Mutations in an antibody Fv modelled against a RidA family protein

The target is a RidA family protein from Eubacteriales: MAIRRFESNGRYSKVVEHNGILYISGQVCKDPSGDIKAQTAQTLERIEEALLKYGSDKEHMLSATVYIKDMALFKEMNSVYDAWVVKDNEPARACVEAKLASPSILVEISCIAAVK

The starting Fv, numbered sequentially along each chain, is: VH: DVQLQESGPSLVKPSQTLSLTCSVTGDSIRHGSWSWIRKFPGNRLEYMGYVIANIFTFYNPSLKSRISITRDTSKNQYYLDLNSVTTEDTATYYCANLLYGYWGQGTLVTVSA VL: DIVLTQSPATLSVTPGNSVSLSCRASQSVGDDLHWYQQKSHESPRLLIKFADQRASGIPSRFSGSGSGTDFTLSINSVETEDFGMYFCQQTASANRTFGGGTKLEIK

All structures and outcomes here are a computer model's predictions, and none is a laboratory measurement.

Step 1. The variant with F to A at VL position 50 shows greatly reduced predicted binding. In the starting design, which is the first reference, this CDR-L2 ring rests against target K53. Alanine probably cannot cover the lysine's long hydrocarbon stem, and the variant cannot be placed reliably on the target.

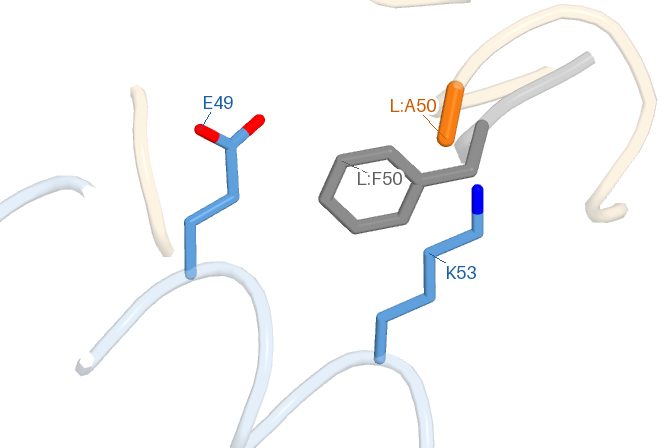
F to A at VL position 50 beside target E49 and K53, with the old side chain gray, the new one orange and target residues blue. Dashes in these pictures mark polar contacts in a single prediction; the text goes by what most predictions agree on, which may be fewer bonds.

Step 2. The predicted outcome of D to R at VL position 31 is no real change in binding. The CDR-L1 aspartate only grazes target K53, and arginine finds no stable partner. Contacts elsewhere with target K30, K37 and E45 lapse without evident cost. The reference stands.

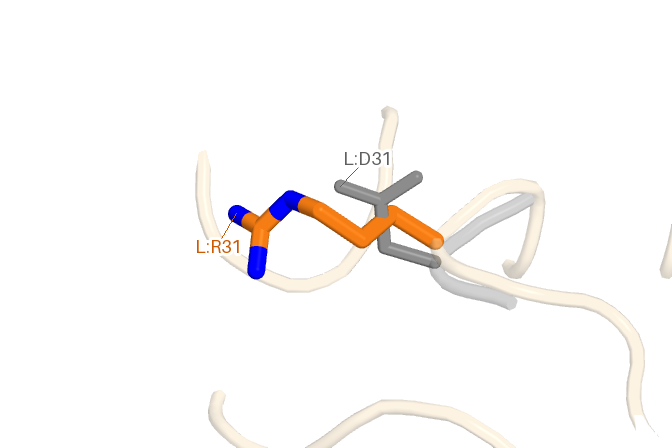
D to R at VL position 31, with the old binder laid onto the new pose and no target residue close enough to draw.

Step 3. Together, Y to G at VH position 100 and, in VL, D to Q at 31, F to Y at 50 and Q to Y at 53 are expected to weaken the complex severely. No dependable pose emerges. Glycine removes a ring that lies against target E48 and L52 and hydrogen-bonds to E48, while VL Q53 had bonded to the backbone of target K53. Either loss could matter, but neither is isolated.

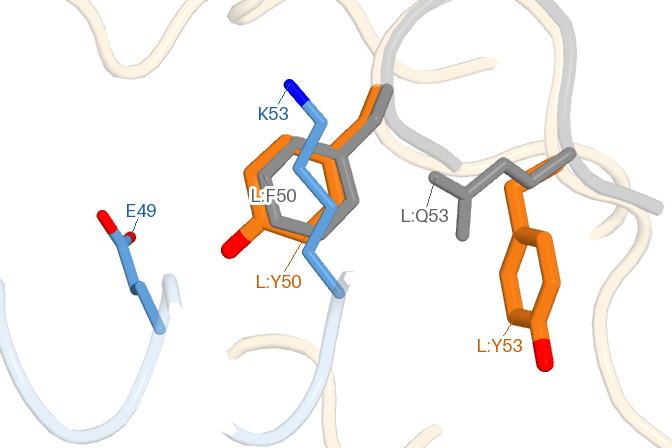
F to Y at VL position 50 and Q to Y at VL position 53, laid onto the earlier pose beside target E49 and K53.

Step 4. For S to K at VH position 33, I to V at VH 55, D to H at VL 31 and A to Q at VL 92, the computed result is a large loss relative to the reference. VH S33 had hydrogen-bonded to target E45, VH I55 had touched target K37 and V80, and the VL A92 backbone had bonded to target K30. Lysine might seem a natural partner for E45, but without a credible pose no mutation can be judged separately.

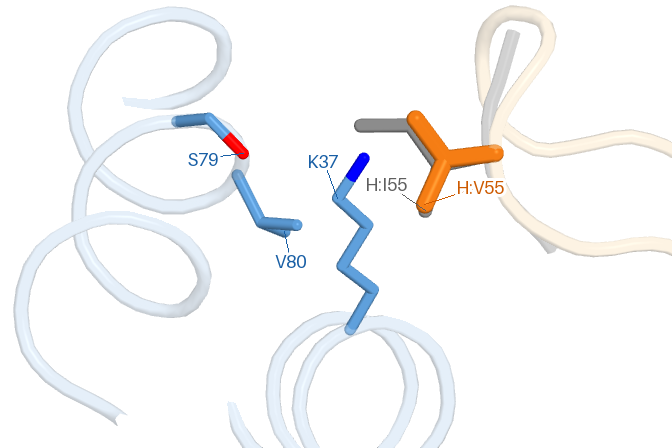
I to V at VH position 55, laid onto the earlier pose beside target K37, S79 and V80.

Step 5. Under Y to F at VH position 100 with T to N at VL position 91, predicted binding is worse. Phenylalanine keeps target L52 but, lacking a hydroxyl, loses the hydrogen bond to E48, along with the packing there. The VL N91 backbone bonds to target K30 in place of VL A92, VL Q53 loses its bond, and VL R96 approaches the like-charged K30. The missing hydroxyl is a plausible cause, though unproven.

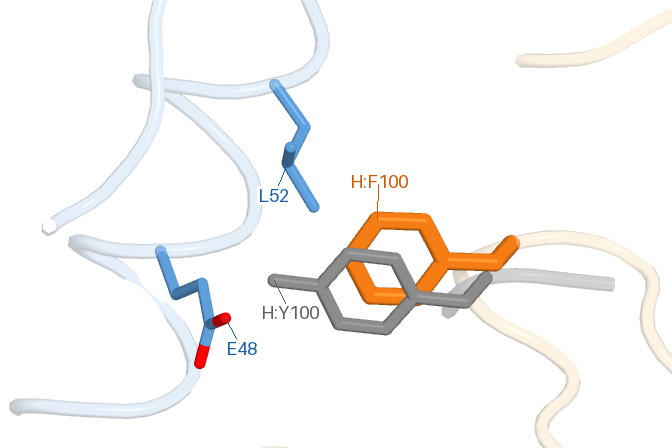
Y to F at VH position 100 beside target E48 and L52.

Step 6. Of the reference and the variant with L to Y at VH position 99, the better predicted binder is the reference, by far. The CDR-H3 leucine sits against target E48, E49 and L52, whereas the variant has no trustworthy pose. Tyrosine's hydroxyl-tipped ring may fit this helical surface poorly.

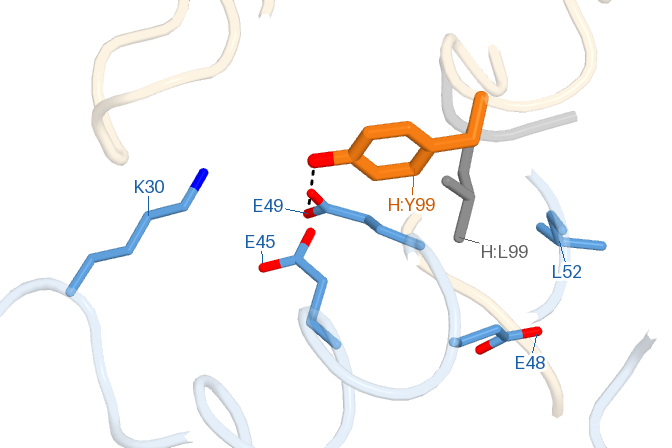
L to Y at VH position 99 among target K30, E45, E48, E49 and L52.

Step 7. The variant with I to L at VH position 52 shows improved predicted binding. This CDR-H2 residue keeps target A41 and E45 and now also reaches Q42. Moving the branch outward along the side chain seems to suit the helix better. This variant becomes the reference.

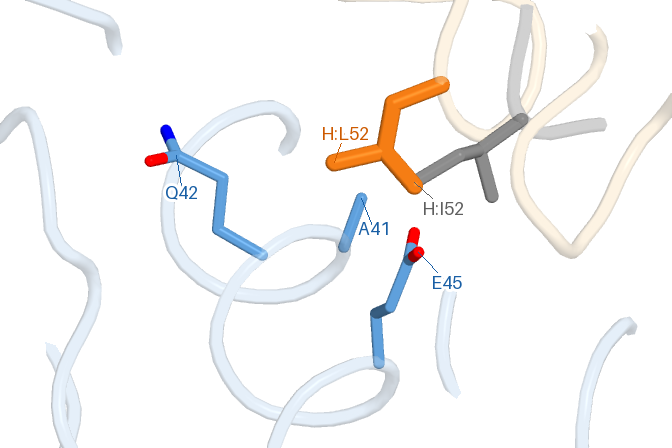
I to L at VH position 52 beside target A41, Q42 and E45.

Step 8. The predicted outcome of Y to R at VH position 100 with, in VL, D to Y at 31, F to Q at 50 and Q to D at 53 is a large loss of binding. The model finds no convincing pose. The rings covering target E48, L52, E49 and K53 are gone, and the charges that might complement E48 and K53 apparently do not compensate.

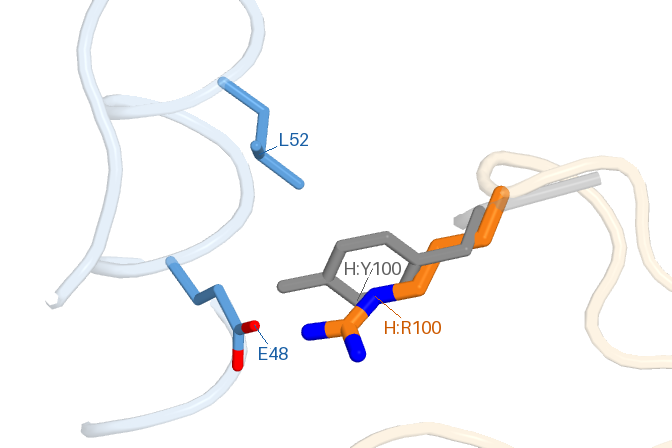
Y to R at VH position 100, laid onto the earlier pose beside target E48 and L52.

Step 9. S to F at VH position 33 is expected to strengthen the complex. The CDR-H1 serine by now scarcely reaches target E45, whereas phenylalanine lies against both E45 and W84, probably burying more nonpolar surface. The pose shifts: VH H31 leaves target W84 for V85 and V86, VH I55 gains target S79, and VH L52 releases target A41 and Q42. The mutation is carried forward.

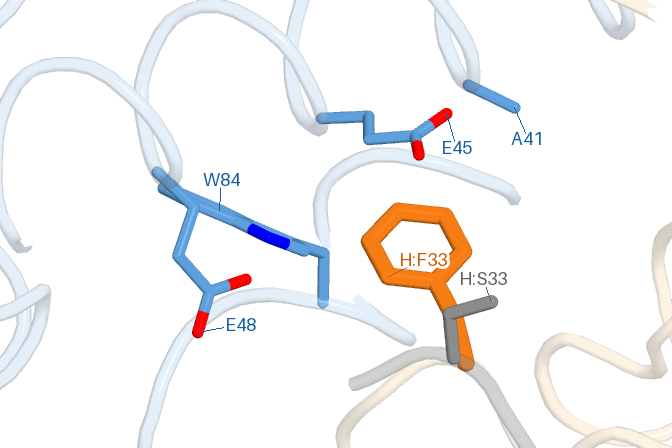
S to F at VH position 33, with the old binder laid onto the new pose, among target A41, E45, E48 and W84.

Step 10. For H to N at VH position 31 with F to Y at VH position 56, the computed result is a gain over the reference. Histidine had bonded to the backbone of target V85 and touched V86; asparagine bonds through its own backbone to target K58. VH Y56 covers target K37, A38 and A41, as phenylalanine did. The contacts change only at 31, but credit cannot be divided, and both mutations are kept.

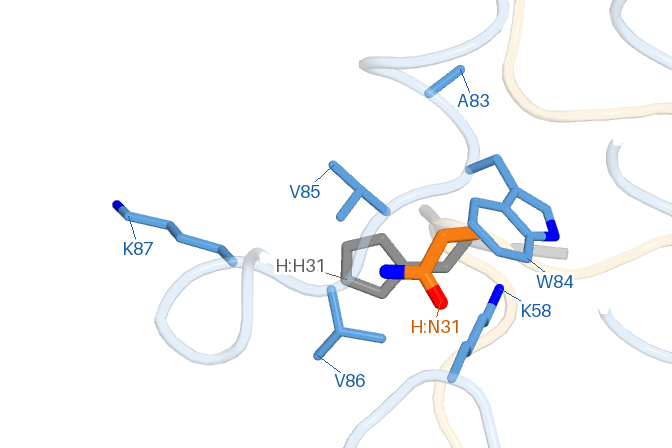
H to N at VH position 31 beside target K58, A83, W84, V85, V86 and K87.

Step 11. Under L to F at VH position 98, predicted binding is worse. Neither residue holds a contact with the target, so the contacts do not explain the loss. The ring may disturb the neighbouring CDR-H3 residues.

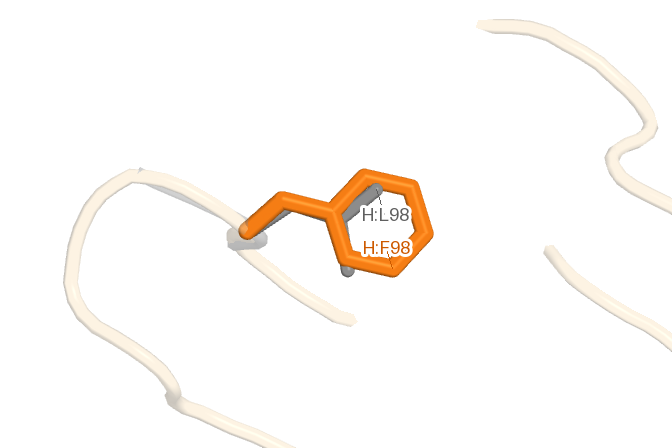
L to F at VH position 98, with no target residue close enough to draw.

Step 12. Of the reference and the variant with R to D at VH position 30, neither is the better predicted binder. Both residues merely skim target A83, which probably explains why reversing the charge matters little. VH A53 loses its contact with that alanine, and the reference stays.

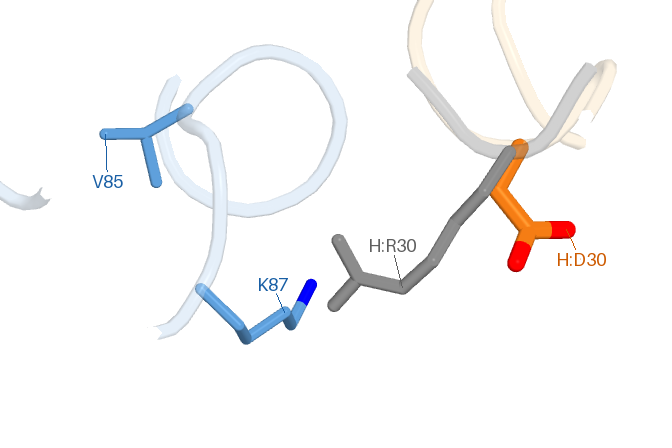
R to D at VH position 30 near target V85 and K87.

Step 13. The variant with D to H at VL position 31 shows essentially unchanged predicted binding. The aspartate now forms a salt bridge with target K53 but lies near the like-charged target E7. Histidine only brushes them, so attraction and repulsion may be lost together. Aspartate is retained.

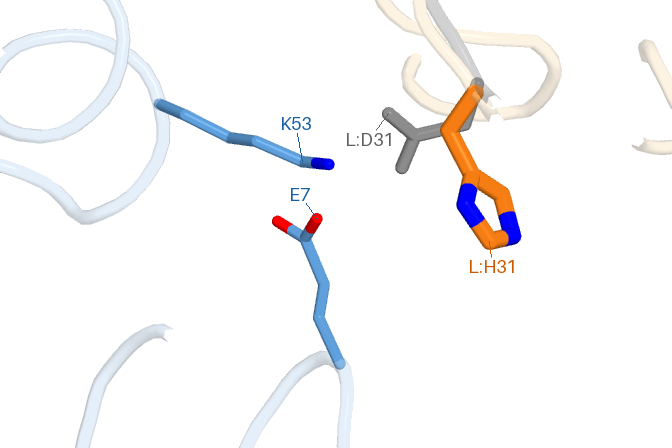
D to H at VL position 31 beside target E7 and K53.

Step 14. The predicted outcome of I to V at VH position 55, L to M at VH 99, D to N at VL 32 and T to S at VL 91 is a gain in binding. Flexible methionine adds target L52 to the leucine's current partners, E45, E48 and E49. Asparagine removes a negative charge beside target E49. Valine keeps target S79 and V80, and serine keeps the backbone bond to target K30. VH Y50 also gains a hydrogen bond and packing with target E45, and VL A94 meets target Q42. Better packing and less repulsion may both contribute, and all four mutations enter the reference.

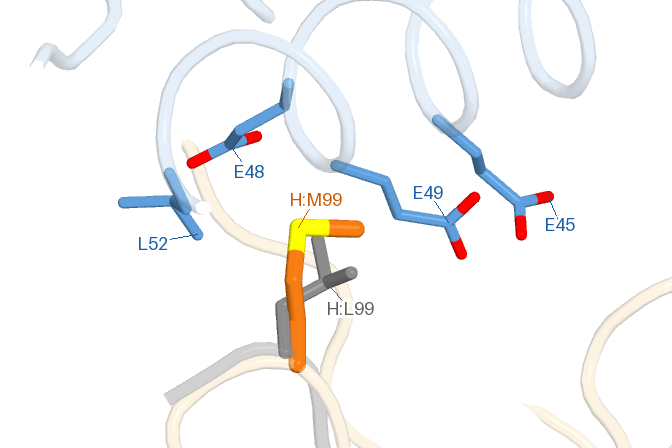
L to M at VH position 99 against target E45, E48, E49 and L52.

Step 15. D to E at VL position 31 is expected to leave the complex about as stable. Glutamate keeps the salt bridge and adds packing with target K53, but remains near target E7. The same trade-off seems to persist, and the mutation is not adopted.

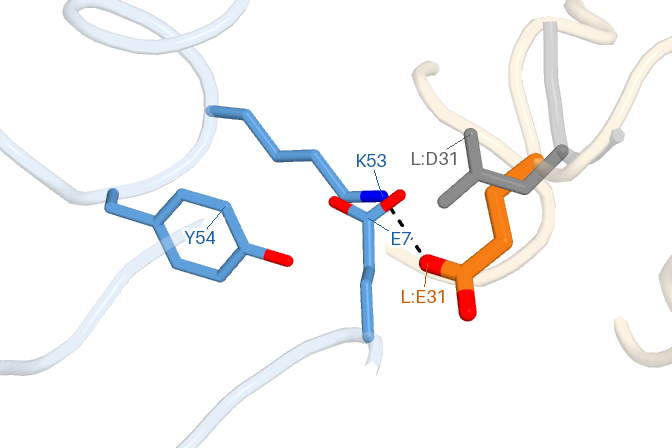
D to E at VL position 31 beside target E7, K53 and Y54.

Step 16. For M to F at VH position 99, the computed result is parity with the reference. The ring covers the same target E45, E48, E49 and L52. The binder gains contacts with target L44 and A83 but loses the bond to K58. A ring therefore fits here, so the result in step 6 may reflect the hydroxyl or the earlier pose. Methionine stays.

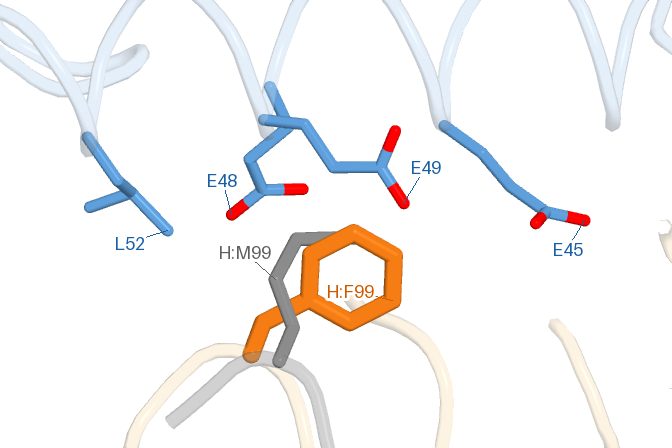
M to F at VH position 99 against target E45, E48, E49 and L52.

Step 17. Under S to W at position 91, A to Y at 92, S to Q at 93 and R to A at 96, all in VL, predicted binding is largely unaffected. Alanine gives up both a salt bridge with target E45 and an unfavourable approach to K30. Tryptophan keeps the backbone bond to K30 and adds packing on E45, while positions 92 and 93 remain marginal. VL N32 also bonds to target E49. These changes may balance, and none is kept.

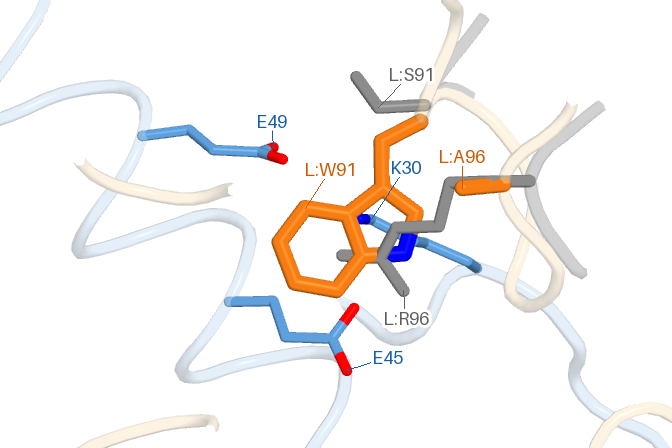
S to W at VL position 91 and R to A at VL position 96 near target K30, E45 and E49.

Step 18. Of the reference and the variant with N to E at VH position 31, Y to L at VH 56, D to N at VL 31 and S to E at VL 91, the reference is much the better predicted binder. The variant has no reliable pose. VH N31 by now also bonds to the backbone of target A83 and V85, where glutamate cannot replace it as a donor. The ring over target K37, A38 and A41 is lost too, and VL E91 brings negative charge toward an acidic helix. Their separate effects are unknown.

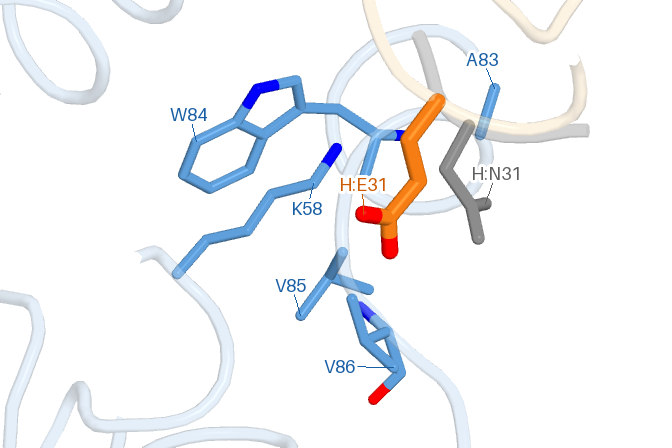
N to E at VH position 31, laid onto the earlier pose beside target K58, A83, W84, V85 and V86.

The best design is that of step 14, which has a confidently modelled interface and is predicted to bind far better than the start. It carries N31, F33, L52, V55, Y56 and M99 in VH, and N32 and S91 in VL: VH: DVQLQESGPSLVKPSQTLSLTCSVTGDSIRNGFWSWIRKFPGNRLEYMGYVLANVYTFYNPSLKSRISITRDTSKNQYYLDLNSVTTEDTATYYCANLMYGYWGQGTLVTVSA VL: DIVLTQSPATLSVTPGNSVSLSCRASQSVGDNLHWYQQKSHESPRLLIKFADQRASGIPSRFSGSGSGTDFTLSINSVETEDFGMYFCQQSASANRTFGGGTKLEIK

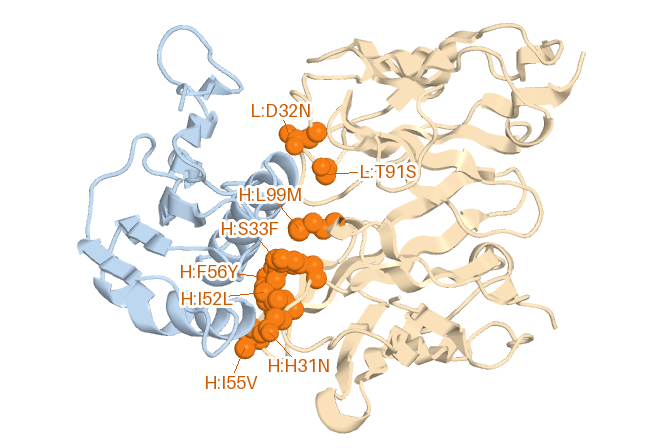
The final complex, with the target pale blue, the binder pale orange and side chains that differ from the start as orange spheres.

The predictions favor covering the target's helical face, including the stems of its charged residues, with nonpolar and aromatic side chains. The best-supported choices are phenylalanine at VH 33 against target E45 and W84, phenylalanine at VL 50 against target E49 and K53, and methionine or phenylalanine at VH 99 along target E45 to L52. Leucine is preferred to isoleucine at VH 52, although its early contacts do not persist. Evidence from combined mutations supports tyrosine at VH 100 for target E48 and L52, a ring at VH 56 over target K37 to A41, and a small aliphatic residue at VH 55 by target S79 and V80.

Hydrogen bonds complete the modelled interface: VH N31 with target K58, A83 and V85, VH Y50 with target E45, VL Q53 with target K53, and the VL S91 backbone with target K30. Charge matters little at VH 30 and VL 31, and the VL R96 salt bridge can go when neighbouring residues also change. The predictions argue against alanine at VL 50, tyrosine at VH 99, phenylalanine at VH 98, and trading the interface rings for small or charged side chains.